Biochemist: A tryptophan sits on a strand of this NUDIX hydrolase from an Acidimicrobiaceae bacterium, in the patch where a 68-residue minibinder is modelled to lie.

The target is: MCCVGAVILSEGRLLLVKRANEPHRGSWSIPGGRLISGESWQAAVEREVLEETGLTATCGPLLGWVNRKIGNDLYIIADFSVTVAYPEAATAGDDATELGFFLPSQISEIDLSPGLAPFLQEHGFVGA

The starting binder is: QQVVEEEGGEYYTYYRPKDAEKGVKSFAKFEPSPEEKKEFRRIFTEQLKKTTDPGAKRMLRLHLGFLQ

The predicted pose of the binder on its target:
């Protein structure tokens, strides 16, 4: 499985979406999802952000790459720095029940998707 | 720095583009099945043609090397 994720910061707050679907329904994650056949990573990032938040995004550089194994399935997730012009227009899409912009101190206290907290710490998006 | 967690058959390995330049420990526990190797080779080859980001290109080339 090949997926992308979007790290979106606005005024020092990280945009997270609450998962509507399994696995980990109800946990918070960065916007993202699976590639569509023939789609570039940049196009996938921008599409997933639009679908999940309603925001028009500009995909920036790759921040990191996550290998995740769930049962017998290996997932590869490319996470990009992403900017949005009008973050206040965000509205949770079909694949998310909620969205929010979180300060680093708030992130440590919410239920994040597995593996997300170490990634955010590695890139300095949360406190030590 | 890379994080590896194991919980109920789950684990995570994190890589940065600069880690790819060194090649050391960047692929700990990256053990795709033969079918996954075939799928990843196809996808990464396609993405290498499409991405303009230098960091993404380095990561793709590194992983393609491991899938040989």

What evidence do we have about replacements in the binder?

Structural biologist: Every structure and outcome here is a prediction, with no binding measurements behind it. Each round is compared with the working design, the best so far.

Biochemist: First comes Y11W + D53S. Tyr11 pairs its backbone with target Lys69, while Asp53 touches target Pro61 and hydrogen-bonds to the Leu62 backbone.

Structural biologist: Predicted affinity falls sharply, and the binder has no reliable placement. Either replacement could be responsible.

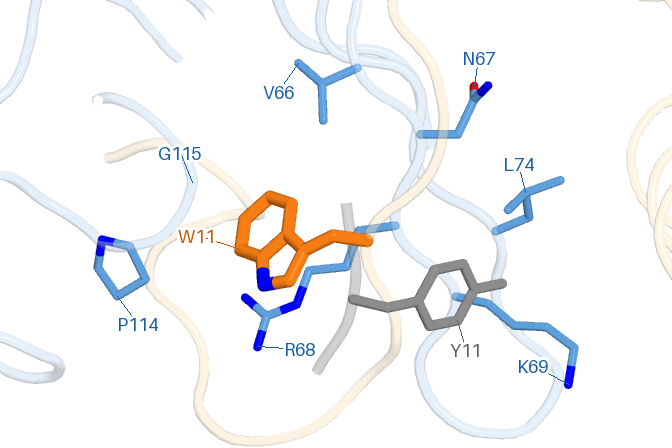
Y11W near target Arg68 and Lys69, with the old side chain gray, the new one orange and target residues blue. Here and below, any dashes link polar atoms that lie close in one sampled model; the discussion ignores those that don't recur across predictions.

Biochemist: What about F40V? Phe40, in the binder's second helix, rests against target Cys2, Leu74 and Ile76.

Structural biologist: There is a steep fall in predicted affinity, with no trustworthy pose. Valine is hydrophobic too, but probably cannot cover this nonpolar patch as the ring does.

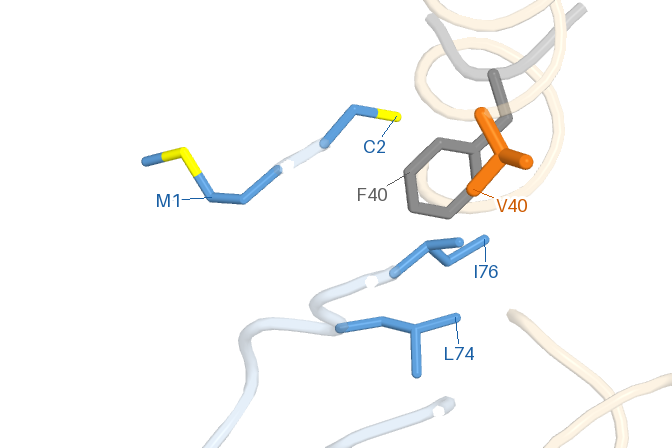
F40V laid onto the earlier pose, beside target Cys2, Leu74 and Ile76.

Biochemist: And D53S alone, in the loop meeting target Pro61 and Leu62?

Structural biologist: Predicted affinity falls heavily and the pose is again uncertain, so this replacement is harmful by itself. Serine may be too short to keep aspartate's hydrogen bond to the target backbone.

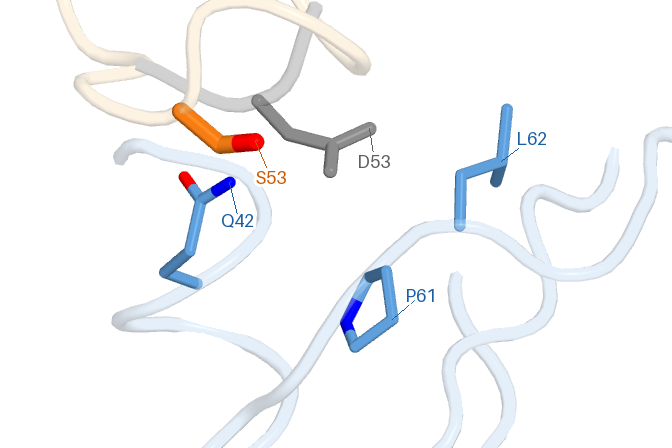
D53S laid onto the earlier pose, beside target Pro61 and Leu62.

Biochemist: Next is P17L + E36Q. Pro17 touches target Leu62. Glu36, in the second helix, bonds to the backbone of target Leu74 and lies near Asp73.

Structural biologist: Predicted affinity rises, and this becomes the working design. Leu17 still meets Leu62, while Gln36 leans on Leu74 and bonds to the backbone of target Asn72. Removing a negative charge beside Asp73 plausibly relieves repulsion, though neither replacement is tested alone.

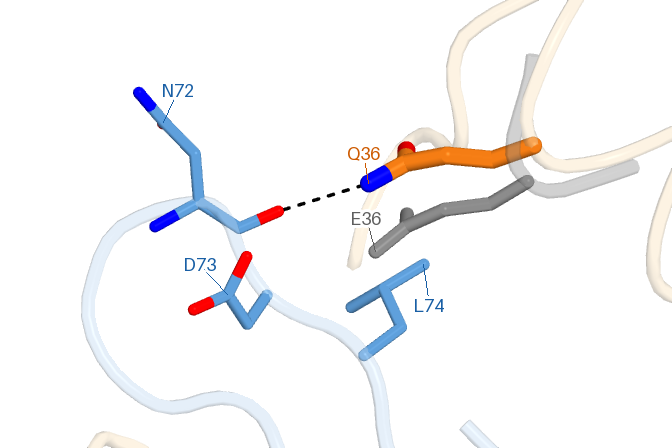
E36Q beside target Asn72, Asp73 and Leu74.

Biochemist: Then Q2D + F44K? Gln2 touches target Pro118, and Phe44, in the second helix, meets target Trp65 and Ile76.

Structural biologist: Predicted affinity falls a long way, and no dependable pose emerges. Burying lysine's charge among nonpolar groups is a likely cost, but Asp2 could contribute.

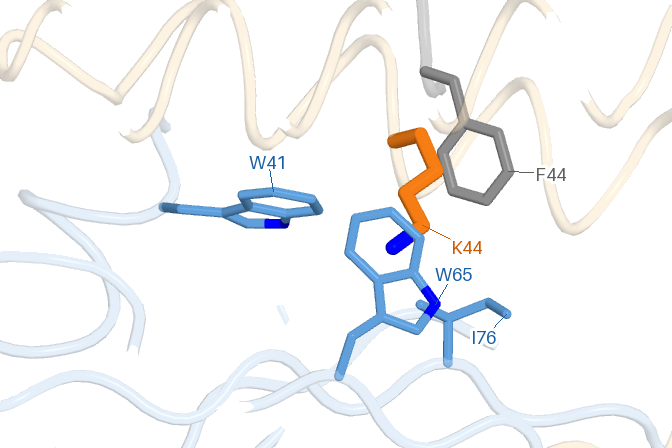
F44K laid onto the earlier pose, among target Trp41, Trp65 and Ile76.

Biochemist: How about G8V + E10L? In this loop, Gly8 has no steady partner and Glu10 now only grazes target Lys69.

Structural biologist: Predicted affinity holds level, so the working design stays. Val8 brushes Lys69 and Leu10 finds no lasting contact, suggesting that the added hydrophobic surface has little to cover.

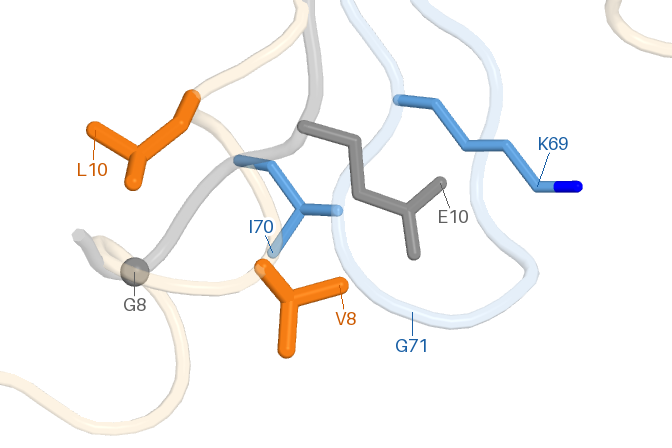
G8V + E10L near target Lys69, Ile70 and Gly71.

Biochemist: E10D + L17P shortens that same glutamate and restores proline where Leu17 touches target Leu62.

Structural biologist: Predicted affinity rises, and both are carried forward. Asp10 lies against target Ile70, Pro17 keeps the Leu62 contact, and binder Tyr14 gains hydrogen bonds to the backbone of target Leu63 and Gly64. The loop may be better seated, through either change or both.

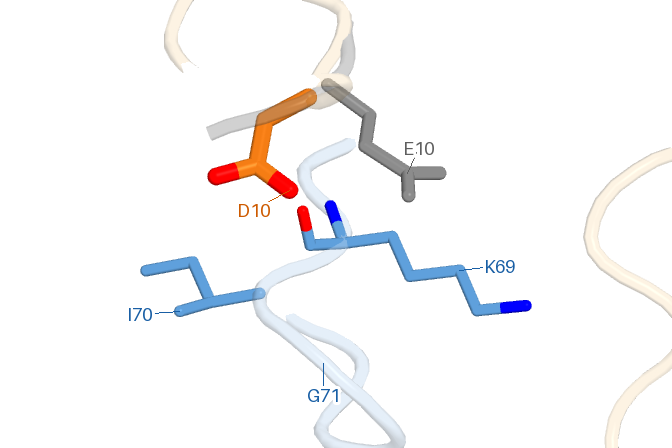
E10D near target Lys69, Ile70 and Gly71.

Biochemist: What does Y15G do? Tyr15 rests on target Trp65 and also pairs with its backbone.

Structural biologist: It brings a large fall in predicted affinity. Gly15 keeps the backbone bond, but the ring contact disappears and neighbouring Tyr14 loses hydrogen bonds to the target. Tyr15 probably both covers the tryptophan and steadies the loop.

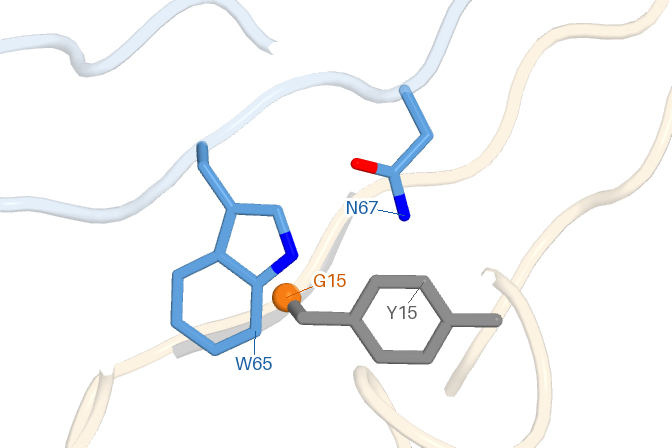
Y15G beside target Trp65 and Asn67.

Biochemist: And Y12I, in the same loop? Tyr12 touches target Arg68 and Gly115, hydrogen-bonding to the arginine.

Structural biologist: Predicted affinity falls. Ile12 reaches both residues but has no hydroxyl for that bond, so nonpolar contact alone seems insufficient.

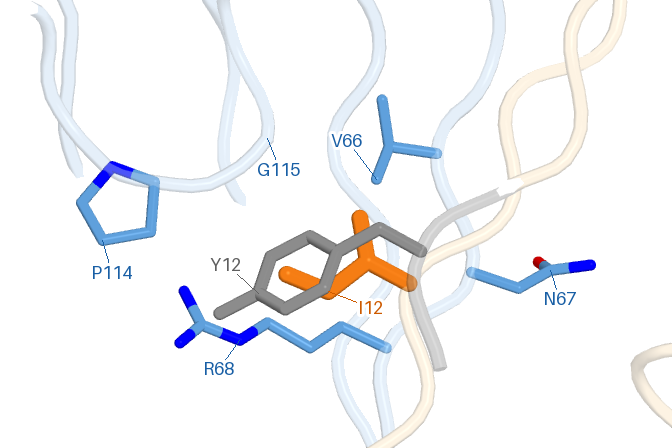
Y12I near target Arg68, Pro114 and Gly115.

Biochemist: In the third helix, His63 lies against target Trp65. What happens with H63F?

Structural biologist: Predicted affinity rises, and Phe63 joins the working design. It keeps Trp65 and also reaches target Ile76. A larger, nonpolar ring likely suits these hydrophobic neighbours better than histidine.

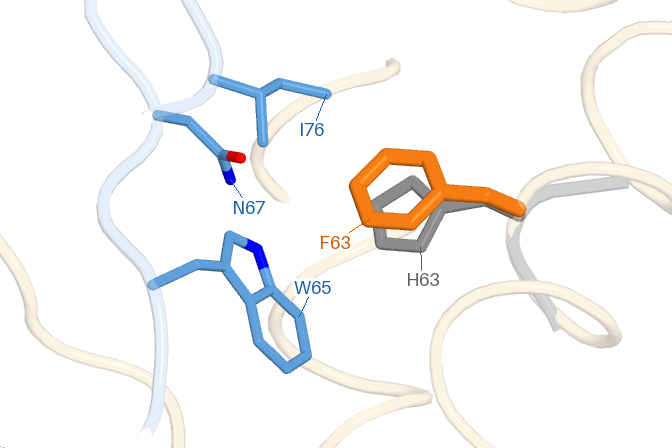
H63F beside target Trp65, Asn67 and Ile76.

Biochemist: Now Y12F + F40G. Tyr12 bonds to target Arg68 and touches Pro114 and Gly115; Phe40 covers target Met1, Leu74 and Ile76.

Structural biologist: Predicted affinity falls steeply, and the binder sits differently. Phe12 moves to target Trp65, pairing with its backbone, while Gly40 has no stable contact. Glycine removes the ring and may loosen the helix, but the lost hydroxyl could matter too.

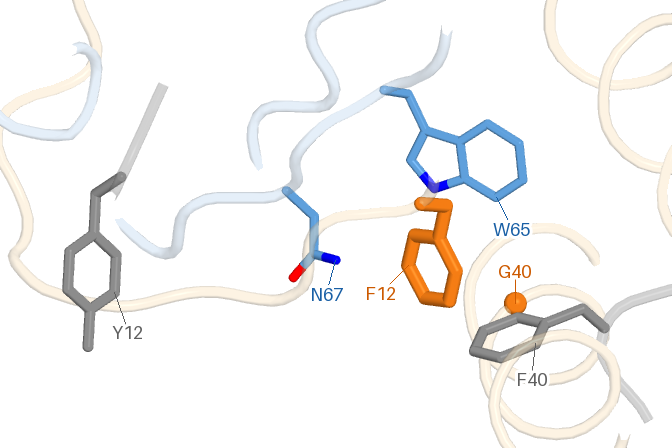
Y12F + F40G with the old binder laid onto the new pose, near target Trp65 and Asn67.

Biochemist: What of F40A alone, at that same nonpolar patch?

Structural biologist: Here predicted affinity falls. Ala40 loses touch with the patch, and binder Tyr12 lets go of target Arg68. The ring again seems important, though the contacts don't explain why alanine costs less than valine.

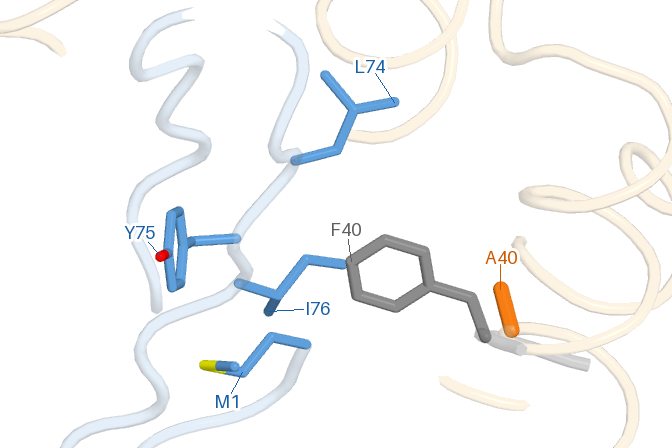
F40A near target Met1, Leu74 and Ile76.

Biochemist: Next, Q1N + D53I. Gln1 skims target Glu122, and Asp53 still touches target Pro61 and bonds to the Leu62 backbone.

Structural biologist: The result is a fall in predicted affinity. Asn1 has no steady partner, while Ile53 meets target Gln42, Pro61, Leu62 and Phe80. As with serine, losing aspartate's hydrogen bond may be the cost, here despite wider contact, although Asn1 isn't ruled out.

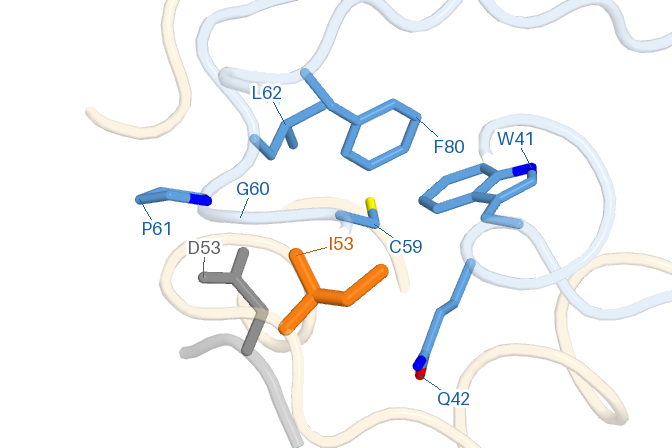
D53I among target Gln42, Pro61, Leu62 and Phe80.

Biochemist: And E39I? Glu39, in the second helix, makes no lasting target contact.

Structural biologist: Predicted affinity is essentially unchanged, and the replacement is not kept. Ile39 finds no partner either, which probably explains the indifference.

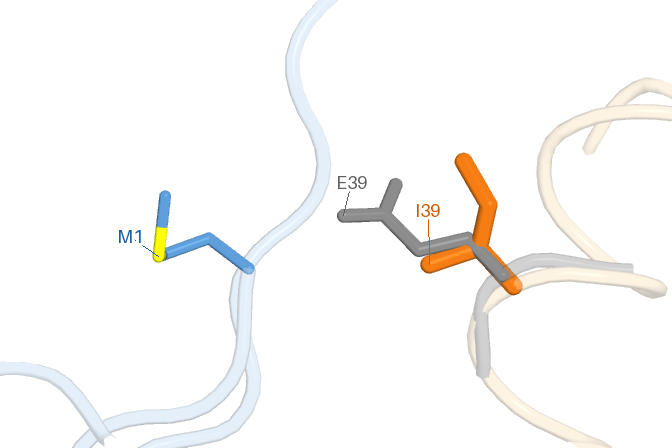
E39I near target Met1.

Biochemist: How does F27V + K50H fare? Phe27, in the first helix, covers target Asn67, Leu74 and Ile76. Lys50, in the second, touches target Ser40 and bonds to the Gly38 backbone.

Structural biologist: Predicted affinity falls sharply. Val27 hardly reaches Asn67 and Leu74, and His50 keeps Ser40 without the bond. I suspect the lost ring, but this round cannot separate the two.

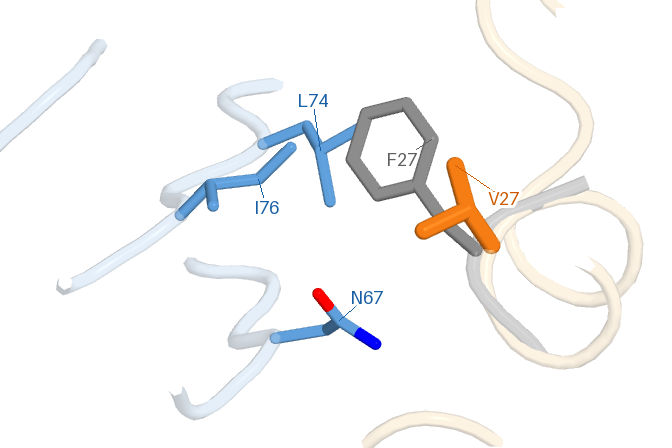
F27V beside target Asn67, Leu74 and Ile76.

Biochemist: Q36V + K50S changes that lysine again, along with Gln36, which touches target Leu74 and bonds to the Asn72 backbone.

Structural biologist: Predicted affinity stays about the same, and the working design stands. Val36 retains Leu74, Ser50 just brushes target Ser40, and both hydrogen bonds go. They appear dispensable, which points toward Phe27 in the previous round. Valine, like glutamine, also avoids a negative charge near target Asp73.

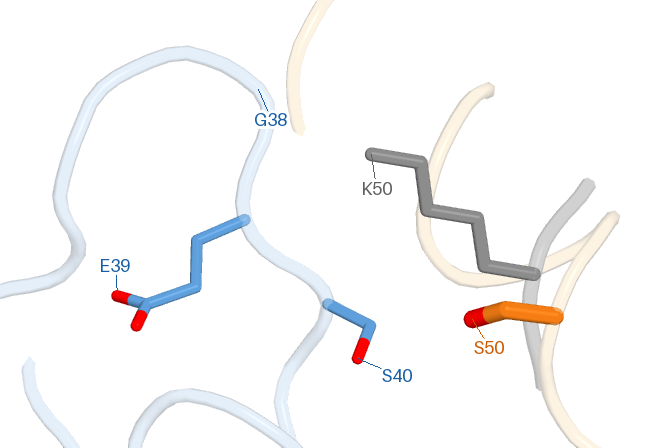
K50S beside target Gly38, Glu39 and Ser40.

Biochemist: What about L60A + F63W in the third helix? Leu60 touches target Trp41, and Phe63 meets target Trp65 and Ile76.

Structural biologist: With this pair, predicted affinity falls. Trp63 adds target Asn67, but Ala60 scarcely reaches Trp41, and binder Tyr12 loses target Arg68. Lost leucine packing or the bulkier ring could be to blame.

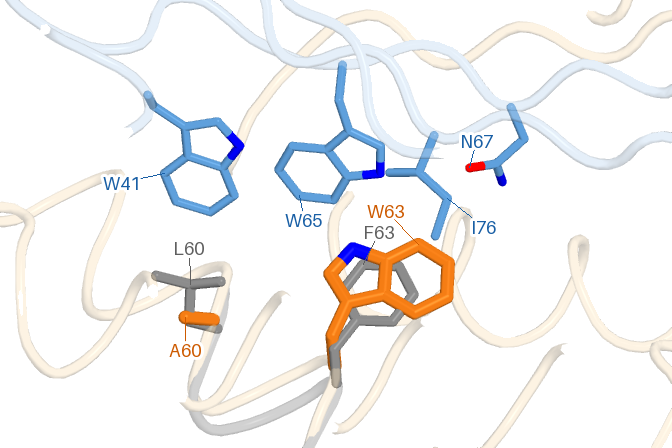
L60A + F63W near target Trp41, Trp65, Asn67 and Ile76.

Biochemist: And P32M + F44W? Pro32, in a loop, touches target Leu74, while Phe44 now lies against target Trp41 and Ile76.

Structural biologist: Predicted affinity falls greatly. Met32 keeps Leu74, but Trp44 loses Trp41, and binder Phe40 comes off Ile76. Tryptophan may crowd the cluster, or losing proline may slacken the loop.

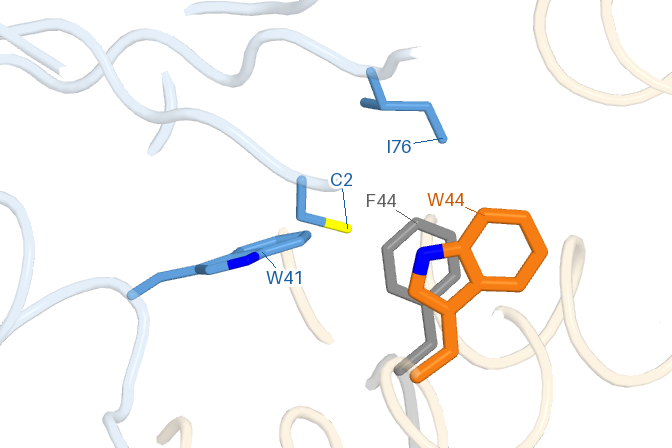
F44W near target Cys2, Trp41 and Ile76.

Biochemist: Then Y14D + Y15V. Tyr14 lies between the target's Leu63 to Val66 stretch and its Phe119, Glu122 and His123, while Tyr15 sits on target Trp65.

Structural biologist: Predicted affinity falls. Asp14 keeps only Phe119, and Val15 makes glancing contacts without the backbone bond to Trp65. The smaller side chains probably cannot fill the space, though their separate shares are unknown.

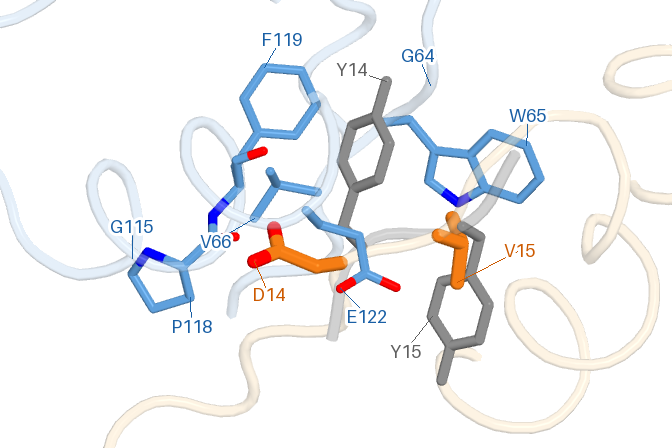
Y14D + Y15V near target Gly64, Trp65 and Phe119.

Biochemist: Which design comes out best overall?

Structural biologist: The one carrying E10D + E36Q + H63F, with Pro17 restored. Its predicted affinity is far above the start's, and its interface is modelled with confidence.

Its sequence is: QQVVEEEGGDYYTYYRPKDAEKGVKSFAKFEPSPEQKKEFRRIFTEQLKKTTDPGAKRMLRLFLGFLQ

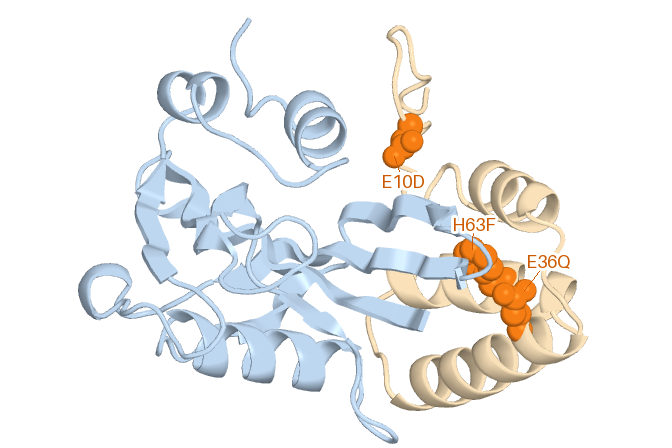
The final complex, with the target pale blue, the binder pale orange and side chains that differ from the start as orange spheres.

Biochemist: So what does this target want from a binder?

Structural biologist: The predictions favor nonpolar cover for target Trp41, Trp65, Leu74 and Ile76. That means phenylalanine at binder positions 40 and 63 and, judging from paired replacements, Phe27, Phe44 and Leu60. In the binder's loops, they favor Tyr12 bonding to target Arg68, Tyr15 on target Trp65, Asp53 at the backbone of target Leu62, and probably Tyr14 between the target's strand and helix. A neutral residue at binder position 36 seems to suit target Asp73.

They argue against shrinking the contacting rings or putting charge among them, and no variant that introduces tryptophan does better. Hydrophobic side chains at the fringe, with little to touch, bring no predicted gain.